A tryptophan, flanked by arginines and aspartates, is the landmark of this mostly helical site on an ANTAR domain-containing protein. All structures and binding effects described here are computed estimates that no experiment has tested.

Target sequence: MVIGGRTDADRALLTPRGDLVRGSAEALAEKLAQLPAGTARIDLDMSDVHFMDTAGLEFLEVLRDHGRRHSLPVTATRWNAQPRRILELAGLDTTDPLRSPAPESVPSPLSATVAREREERLNLLQEEVEQLRRAIASRPVIDQARGVLMATYGCTPDEAWHILREASQLSNTKLRAVAESLTASTEAEGAPPPEEVRAALSQALARRSSR

Starting minibinder, 66 residues: MDFEKFFENEDAYDDFGRAAAVDDQDEFDRLQRRIMRKYGLSQEEFLLALRYAVRQYLSGKFDFFV

Backbone model:
């Protein structure tokens, strides 16, 4: 977990990124110790945190305790869906859990929910990795398609890669299929790519030009 | 985890290149367990590192088989 921070007058705005898991509370404690002595309020923007387990409740306790010890208002807001479900099952306010007293114990349904959601996250990651690995055999046709884009639009190899990836995402079409259709379109009497792919390529190119 | 620094290690680069390329599921499972033990990785850390390595290969920044 990495915690960004900025100070505006006597207000500290902290932006945690990563998971609220074991070790997150230590990262927060270290960041809180670095705050200027004149700090009069602390606000956490939780919008970049997408996963929380039961150890993540310790993160909230560190923040709550800090505010109590220093007589400072503290908030933690902008919760995403998964952490919000964990807060709800823990009996905490889902807008700002620091408005609620800390639970005395972790309910059994909370522990089961966290375990299920962690398993789901791992399954999705495994599926993504398997999909990417299946694309390894397509490296030669991807290289050819990058060459076509470089020759046609004068972009760098890295820009060509990003154009292909964005076009694949925007058209909901496998990267290999996008690359094959683009490469085939350069042949004598070759057909243009499918309309969805052409539209996605045009959009990806426009985003690169406006940078 | 800092993947750029992790993959500066030639052993890690080679190990993940093999895991990326293997077709046999039983061999993949054996490689995964061996790599996780060798580098002290959780299942999630292994999958994140493998995702990074395969993305770098597909973009042309890595070339495991040279």
């Amino acid at each position: 977990m990495v915690i960004g921070g900025r100070t505006d007058a006597d207000r500290a705005l902290l932006t945690p990124r990563g998971d609220l898991v074991r070790g997150s509370a230590e990262a927060l404690a270290e960041k809180l110790a670095q705050l200027p002595a004149g700090t009069a309020r602390i606000d956490l923007d939780m919008s970049d945190v997408h996963f929380m387990d039961t150890a993540g409740l310790e993160f909230l306790e560190v923040l709550r305790d800090h505010g109590r010890r220093h007589s400072l208002p503290v908030t933690a807001t902008r919760w995403n869906a998964q952490p919000r479900r964990i807060l709800e099952l823990a009996g905490l306010d889902t807008t700002d859990p620091l408005r609620s007293p800390a639970p005395e114990s972790v309910p059994s349904p909370l522990s089961a929910t966290v375990a299920r959601e962690r398993e789901e996250r791992l399954n999705l990651l495994q599926e993504e990795v398997e999909q990417l690995r299946r694309a390894i055999a397509s490296r030669p046709v991807i290289d050819q398609a990058r060459g076509v884009l470089m020759a046609t639009y004068g972009c760098t190899p890295d820009e060509a890669w990003h154009i292909l990836r964005e076009a694949s995402q925007l058209s909901n079409t496998k990267l290999r299929a996008v690359a094959e259709s683009l490469t085939a379109s350069t042949e004598a009497e070759g057909a243009p790519p499918p309309e969805e792919v052409r539209a996605a390529l045009s959009q990806a190119l426009a985003r690169r030009s406006s940078r | 985890m800092d993947f750029e620094k992790f993959f500066e290690n030639e052993d890690a680069y080679d190990d993940f290149g093999r895991a990326a390329a293997v077709d046999d599921q039983d061999e993949f499972d054996r490689l995964q367990r061996r790599i996780m033990r060798k580098y002290g990785l959780s299942q999630e850390e292994f999958l994140l590192a493998l995702r990074y390595a395969v993305r770098q290969y597909l973009s042309g920044k890595f070339d495991f088989f040279v």

At the outset, the binder's fourth helix lies along target L125, V129, L132 and I136, while the backbone around the end of its second helix hydrogen-bonds to target R133. Every swap is made in the binder, and each variant is compared with the template, the best design so far.

Q: What does D14E do in the second helix?

A: Predicted affinity is about the same, so the template stays. Neither acid holds a steady contact with the target. Binder R37 and Q43 newly reach target F51 and T54, without evident benefit.

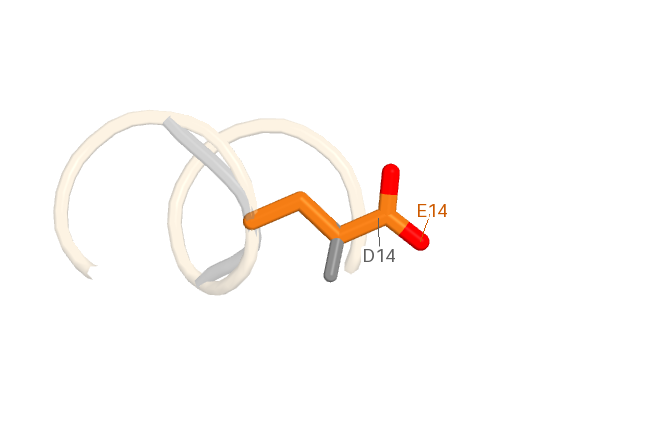
D14E, with no target residue near enough to draw; close-ups show the old side chain in gray, the new in orange and target residues in blue. Only one of the repeated predictions is pictured each time, with dashes for its possible hydrogen bonds; some don't hold up in repeat predictions, and the text doesn't count them.

Q: What about V22D, in the loop after the second helix, with Q43T in the fourth?

A: Predicted affinity decreases sharply. In the template, V22 hydrogen-bonds through its backbone to target R133, and Q43 grazes target L122 and Q126. The variant cannot be placed reliably on the target, so its contacts offer no explanation and neither swap can be singled out.

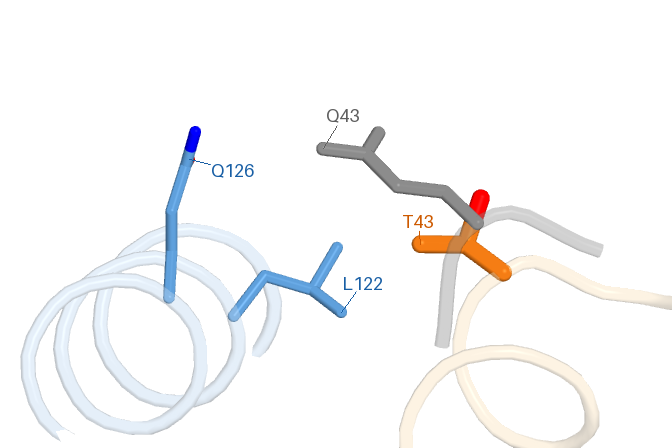
Q43T, overlaid on the template's pose beside target L122 and Q126.

Q: How do A20L in the second helix and Y57F in the fourth fare together?

A: The pair decreases predicted affinity. Both new side chains touch target I136, but the binder shifts, and positions 20 and 57 lose their backbone hydrogen bonds to target R133 and R139. Added nonpolar contact may not repay the loss of those bonds.

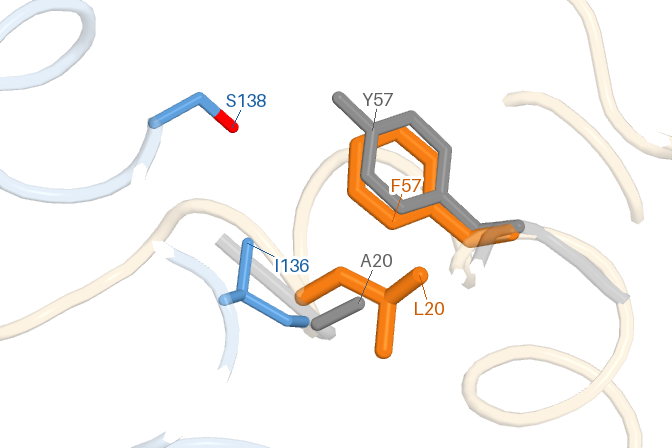
A20L and Y57F with target I136 and S138.

Q: What follows from D23I, in the loop after the second helix?

A: Predicted affinity increases, and this variant becomes the template. The aspartate has no steady partner, whereas isoleucine rests against target R139 and D143. It probably suits the arginine's hydrocarbon stem while avoiding an acid beside an acid. The binder also shifts: its Y57 leaves target R139, its D14 forms a salt bridge with target R165, and its R18 reaches target D158 and the landmark W161.

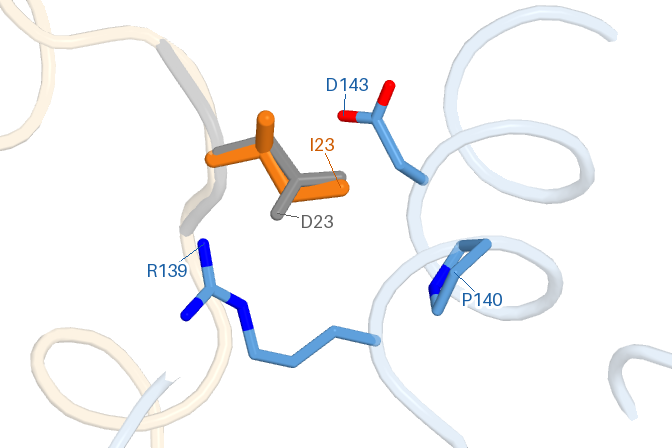
D23I with target R139, P140 and D143.

Q: Does A21S, at the end of the second helix, make a difference?

A: It decreases predicted affinity. Serine touches target W161 just as alanine does, and binder F64 even gains a backbone hydrogen bond to target R165. One plausible reason for the decrease is that a polar hydroxyl is a poor fit against the largely nonpolar indole ring.

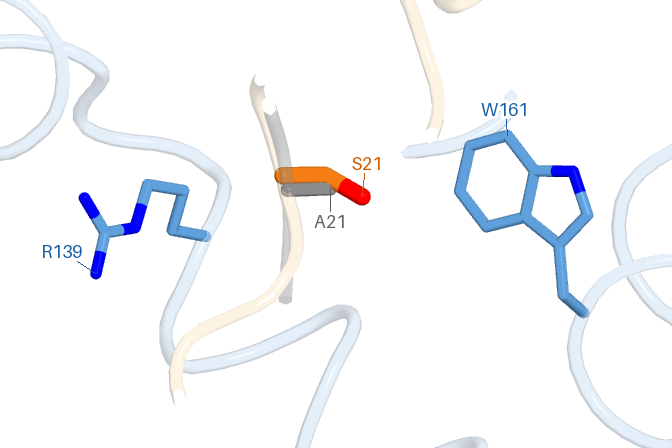
A21S with target R139 and W161.

Q: What happens when I23P is combined with D63E in the C-terminal tail?

A: There is a large decrease in predicted affinity. Proline gives up the isoleucine's hold on target R139 and D143 and only brushes target R133, while position 63 loses a faint contact with target K174. The binder moves, breaking its salt bridges to target D158 and R146. The loop swap looks more disruptive, but it is not tested alone.

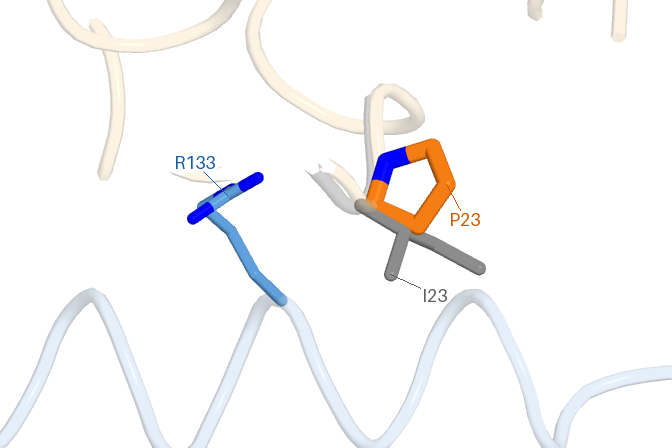
I23P with target R133.

Q: How does the template respond to D14Y plus V66L at the tip of the tail?

A: Predicted affinity holds roughly level, and neither swap is kept. Tyrosine still lies against target R165 but cannot form the salt bridge, suggesting that this charge pair is dispensable. Leucine skims a wider patch than valine, including target I142 and W161, without making firm contact.

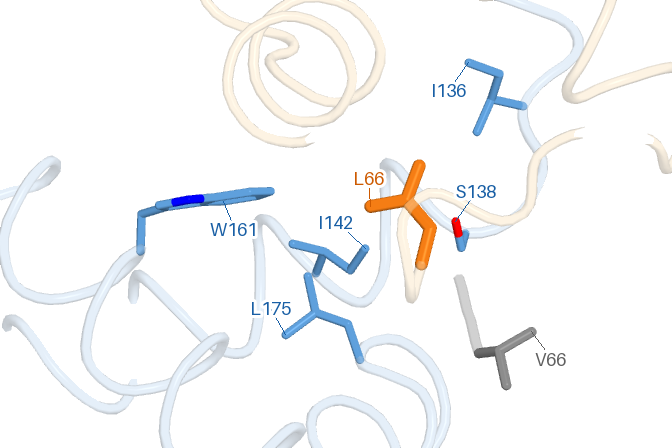
V66L with target I136, S138, I142, W161 and L175.

Q: What comes of I23E with R55F in the fourth helix?

A: Together they decrease predicted affinity. Glutamate at 23 finds no steady partner, like the original aspartate. Position 55 trades a salt bridge with target E128 for contact with target W161 and R165. The pose shifts, and binder D14 and R18 lose their salt bridges. Either swap could be responsible.

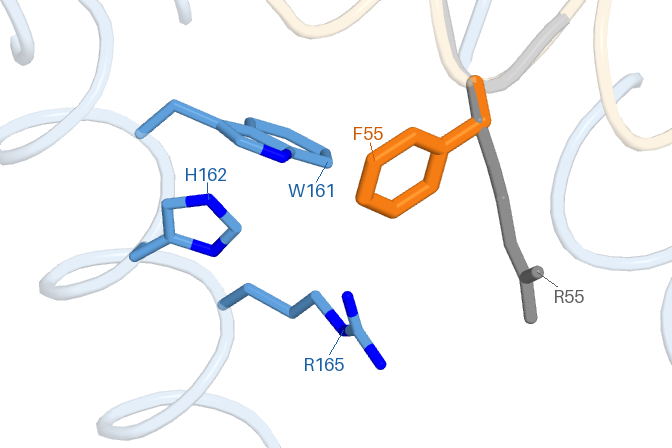
R55F with target W161, H162 and R165.

Q: What does the charge reversal E10R do in the second helix?

A: Predicted affinity decreases. The glutamate sits at the fringe of target R165 and Q169, and the arginine makes no lasting contact. Repulsion from target R165 may displace the helix, which would account for binder D14 and R18 losing their partners in the shifted pose.

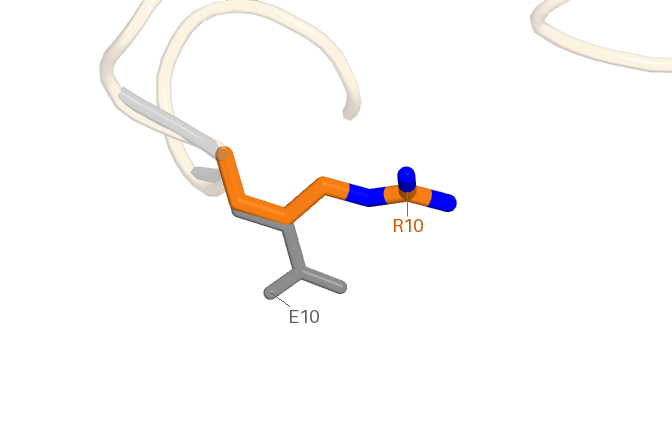
E10R, with no target residue close enough to be drawn.

Q: And A20I, on its own?

A: This swap decreases predicted affinity. The backbone hydrogen bond at position 20 switches from target R133 to R139. Since the earlier leucine variant also loses the bond to target R133, a small side chain may be what lets the backbone sit properly here.

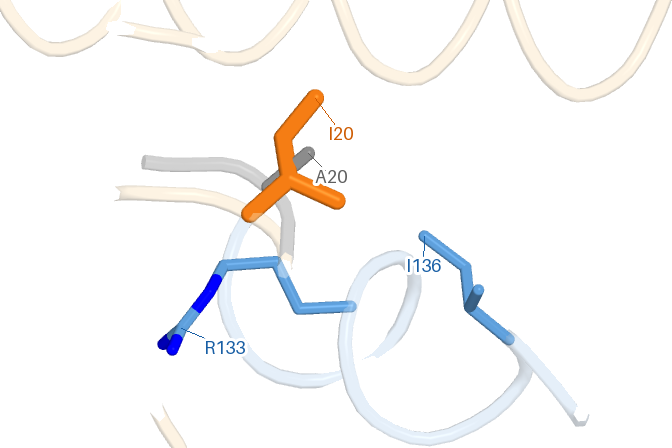
A20I with target R133 and I136.

Q: What is the effect of R18Y in the second helix?

A: An increase in predicted affinity makes this the new template. Arginine pairs with target D158 and leans on target W161, while tyrosine lies against both without a salt bridge. Its rigid ring may fit this surface better than a flexible charged chain does. Farther away, binder R37 gains contact with target F51.

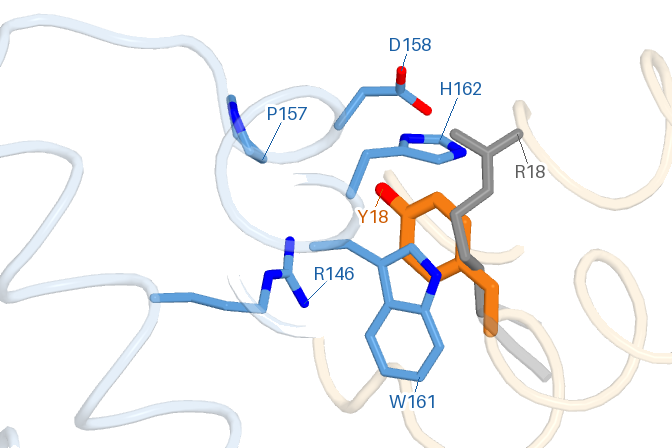
R18Y with target R146, P157, D158, W161 and H162.

Q: How does F65Y in the tail fare?

A: Predicted affinity decreases steeply. Phenylalanine nestles among target I142, W161 and L175, with a hydrogen bond between its backbone and that of L175. Tyrosine moves to target T173 and K174, perhaps because its hydroxyl is costly to bury in that nonpolar patch. The binder shifts, losing the D14 salt bridge and the Y18 contacts.

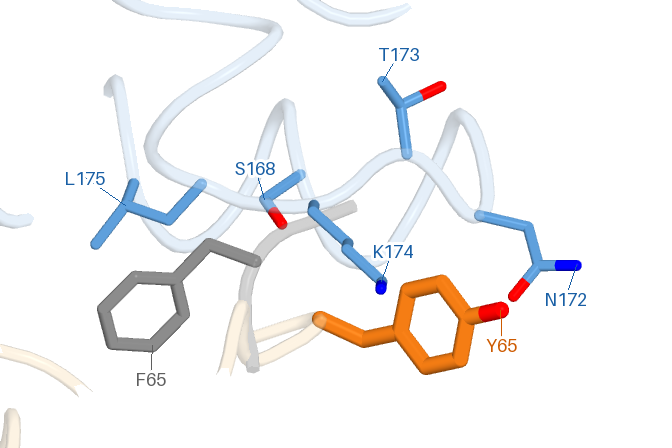
F65Y with target S168, N172, T173, K174 and L175.

Q: What about D14E together with L48M in the fourth helix?

A: Predicted affinity is essentially unchanged, and the template stands. Glutamate preserves the salt bridge to target R165. Methionine meets target L125 more lightly than leucine does, at no apparent cost to the pair.

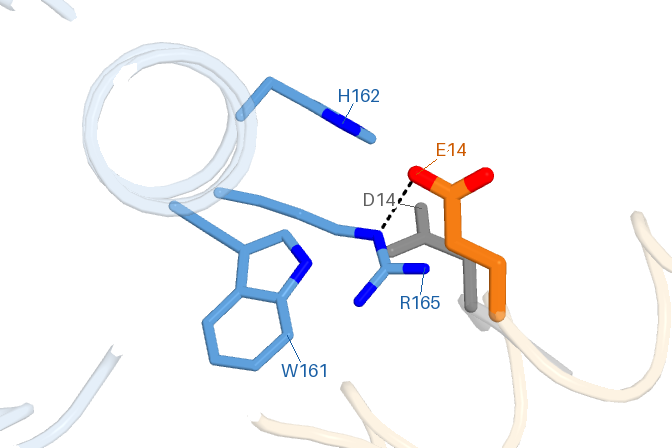
D14E with target W161, H162 and R165.

Q: And D14E with E27S in the third helix?

A: This combination decreases predicted affinity. Serine cannot keep the salt bridge from binder E27 to target R146, E14 now only grazes target H162 and R165, and binder R37 lets go of target D19, H50 and F51. Because D14E is tolerated in earlier variants, the missing charge at 27 is the likelier cause.

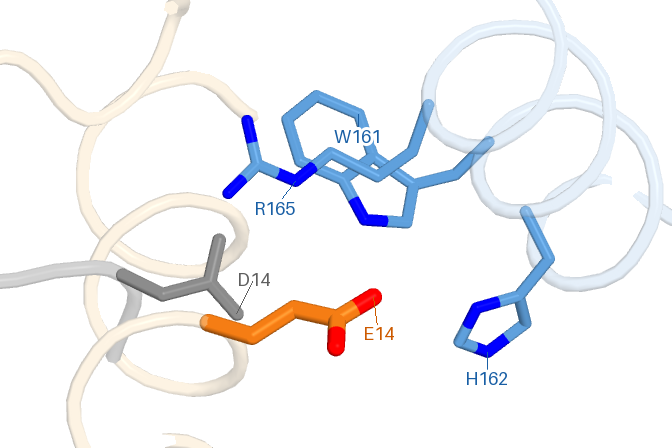
D14E in this double variant, with target W161, H162 and R165.

Q: What do A21F and G40V, the latter in the loop before the fourth helix, do together?

A: They increase predicted affinity, and both enter the template. Where alanine meets only target W161, phenylalanine also reaches target I136, R139 and I142 and adds a backbone hydrogen bond to R139. Valine settles against target A81 and R85, in a region that glycine merely skirts. Binder F65 loses contact with target I142, and binder R37 loses its salt bridge to target D19. Both swaps plausibly bury more nonpolar surface, but their shares cannot be separated.

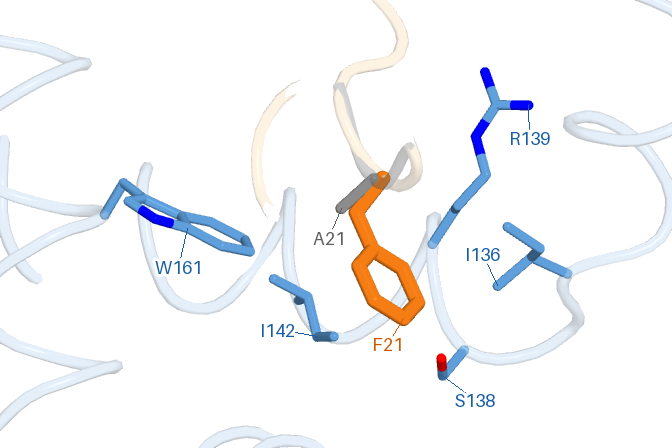
A21F with target I136, S138, R139, I142 and W161.

Q: What does F65Y do on this template?

A: Predicted affinity decreases. Here phenylalanine lies against target W161, R165 and L175, whereas tyrosine holds no steady contact. Binder D14 loses its salt bridge and binder Y18 parts from target D158. Again the hydroxyl seems unwelcome in this patch.

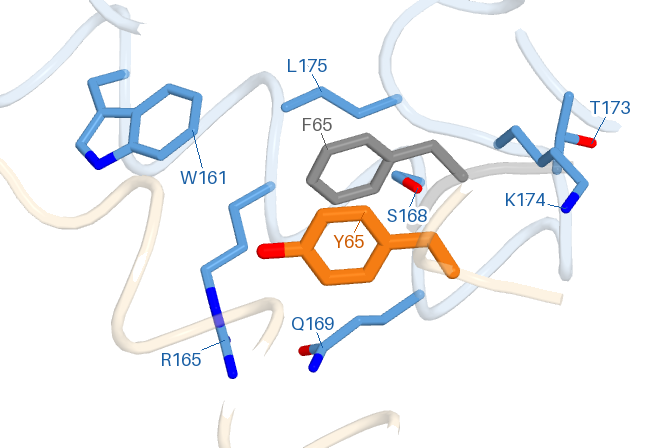
F65Y with target residues including W161, R165 and L175.

Q: How does D14E alone behave now?

A: It leaves predicted affinity about where it was and is not carried forward. Either acid touches target R165 and forms the salt bridge, so the extra methylene appears easy to accommodate. Binder L58 loses contact with target L132 without a clear penalty.

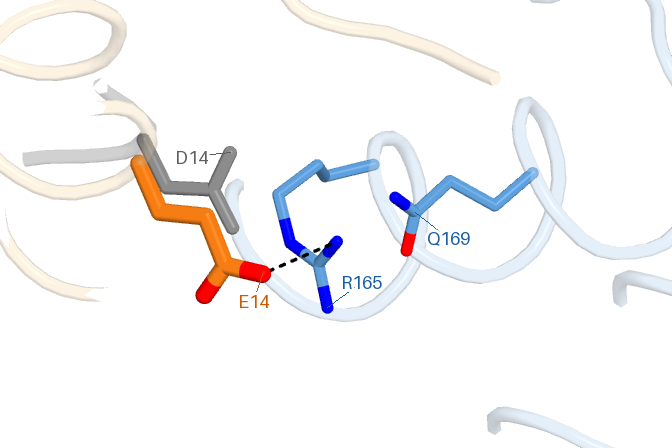
D14E with target R165 and Q169.

Q: What results from V40E with L47Y in the fourth helix?

A: Predicted affinity decreases greatly. Glutamate keeps contact with target A81 but loses R85, despite their opposite charges. Tyrosine meets the same target L125, Q126 and V129 as leucine, yet binder E44 leaves target L122, and binder R51 and L58 leave target L132. The larger ring may pry the helix away, though neither swap is isolated.

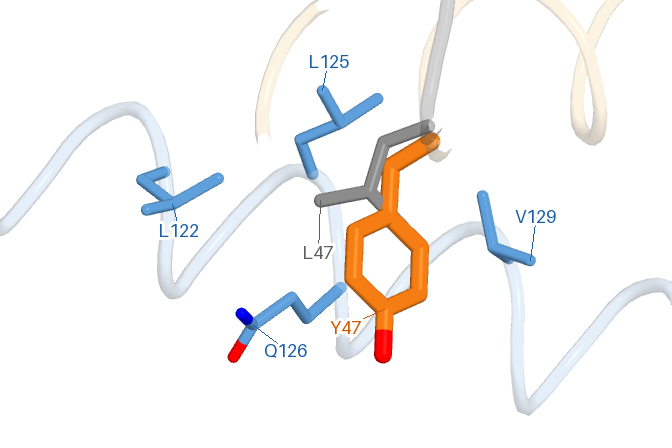
L47Y with target L122, L125, Q126 and V129.

The best design carries R18Y, A21F, D23I and G40V, and its predicted affinity is far above that of the start, with a confidently modeled interface.

Final sequence: MDFEKFFENEDAYDDFGYAAFVIDQDEFDRLQRRIMRKYVLSQEEFLLALRYAVRQYLSGKFDFFV

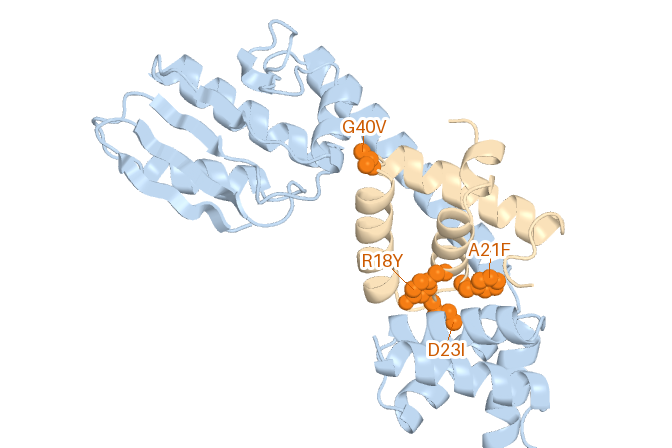
The whole final complex, with the target pale blue, the binder pale orange and the side chains that differ from the start as orange spheres.

The predictions favor a binder that surrounds target W161 with aromatic rings: tyrosine at 18 and phenylalanine at 21 and 65. They also favor isoleucine at 23, against target R139 and D143. Valine at 40 covers target A81 and R85, although its benefit is seen only jointly with F21. Along the fourth helix, the aliphatic L47, L50, V54 and L58 cover the target's nonpolar strip from L125 to I136.

Around this core, the favored design keeps a small alanine at 20, backbone hydrogen bonds to target R133 and R139, an acid at 27 facing target R146, and arginines at 51 and 55 facing target E128. Binder positions 14, 48 and 66 appear tolerant of the swaps tried.

The predictions argue against an added hydroxyl at binder 21 or 65, bulk at 20 and a positive charge at 10. Less certainly, because the evidence comes from paired swaps, they also disfavor proline or glutamate at 23, acids at 22 or 40, and a large ring at 47.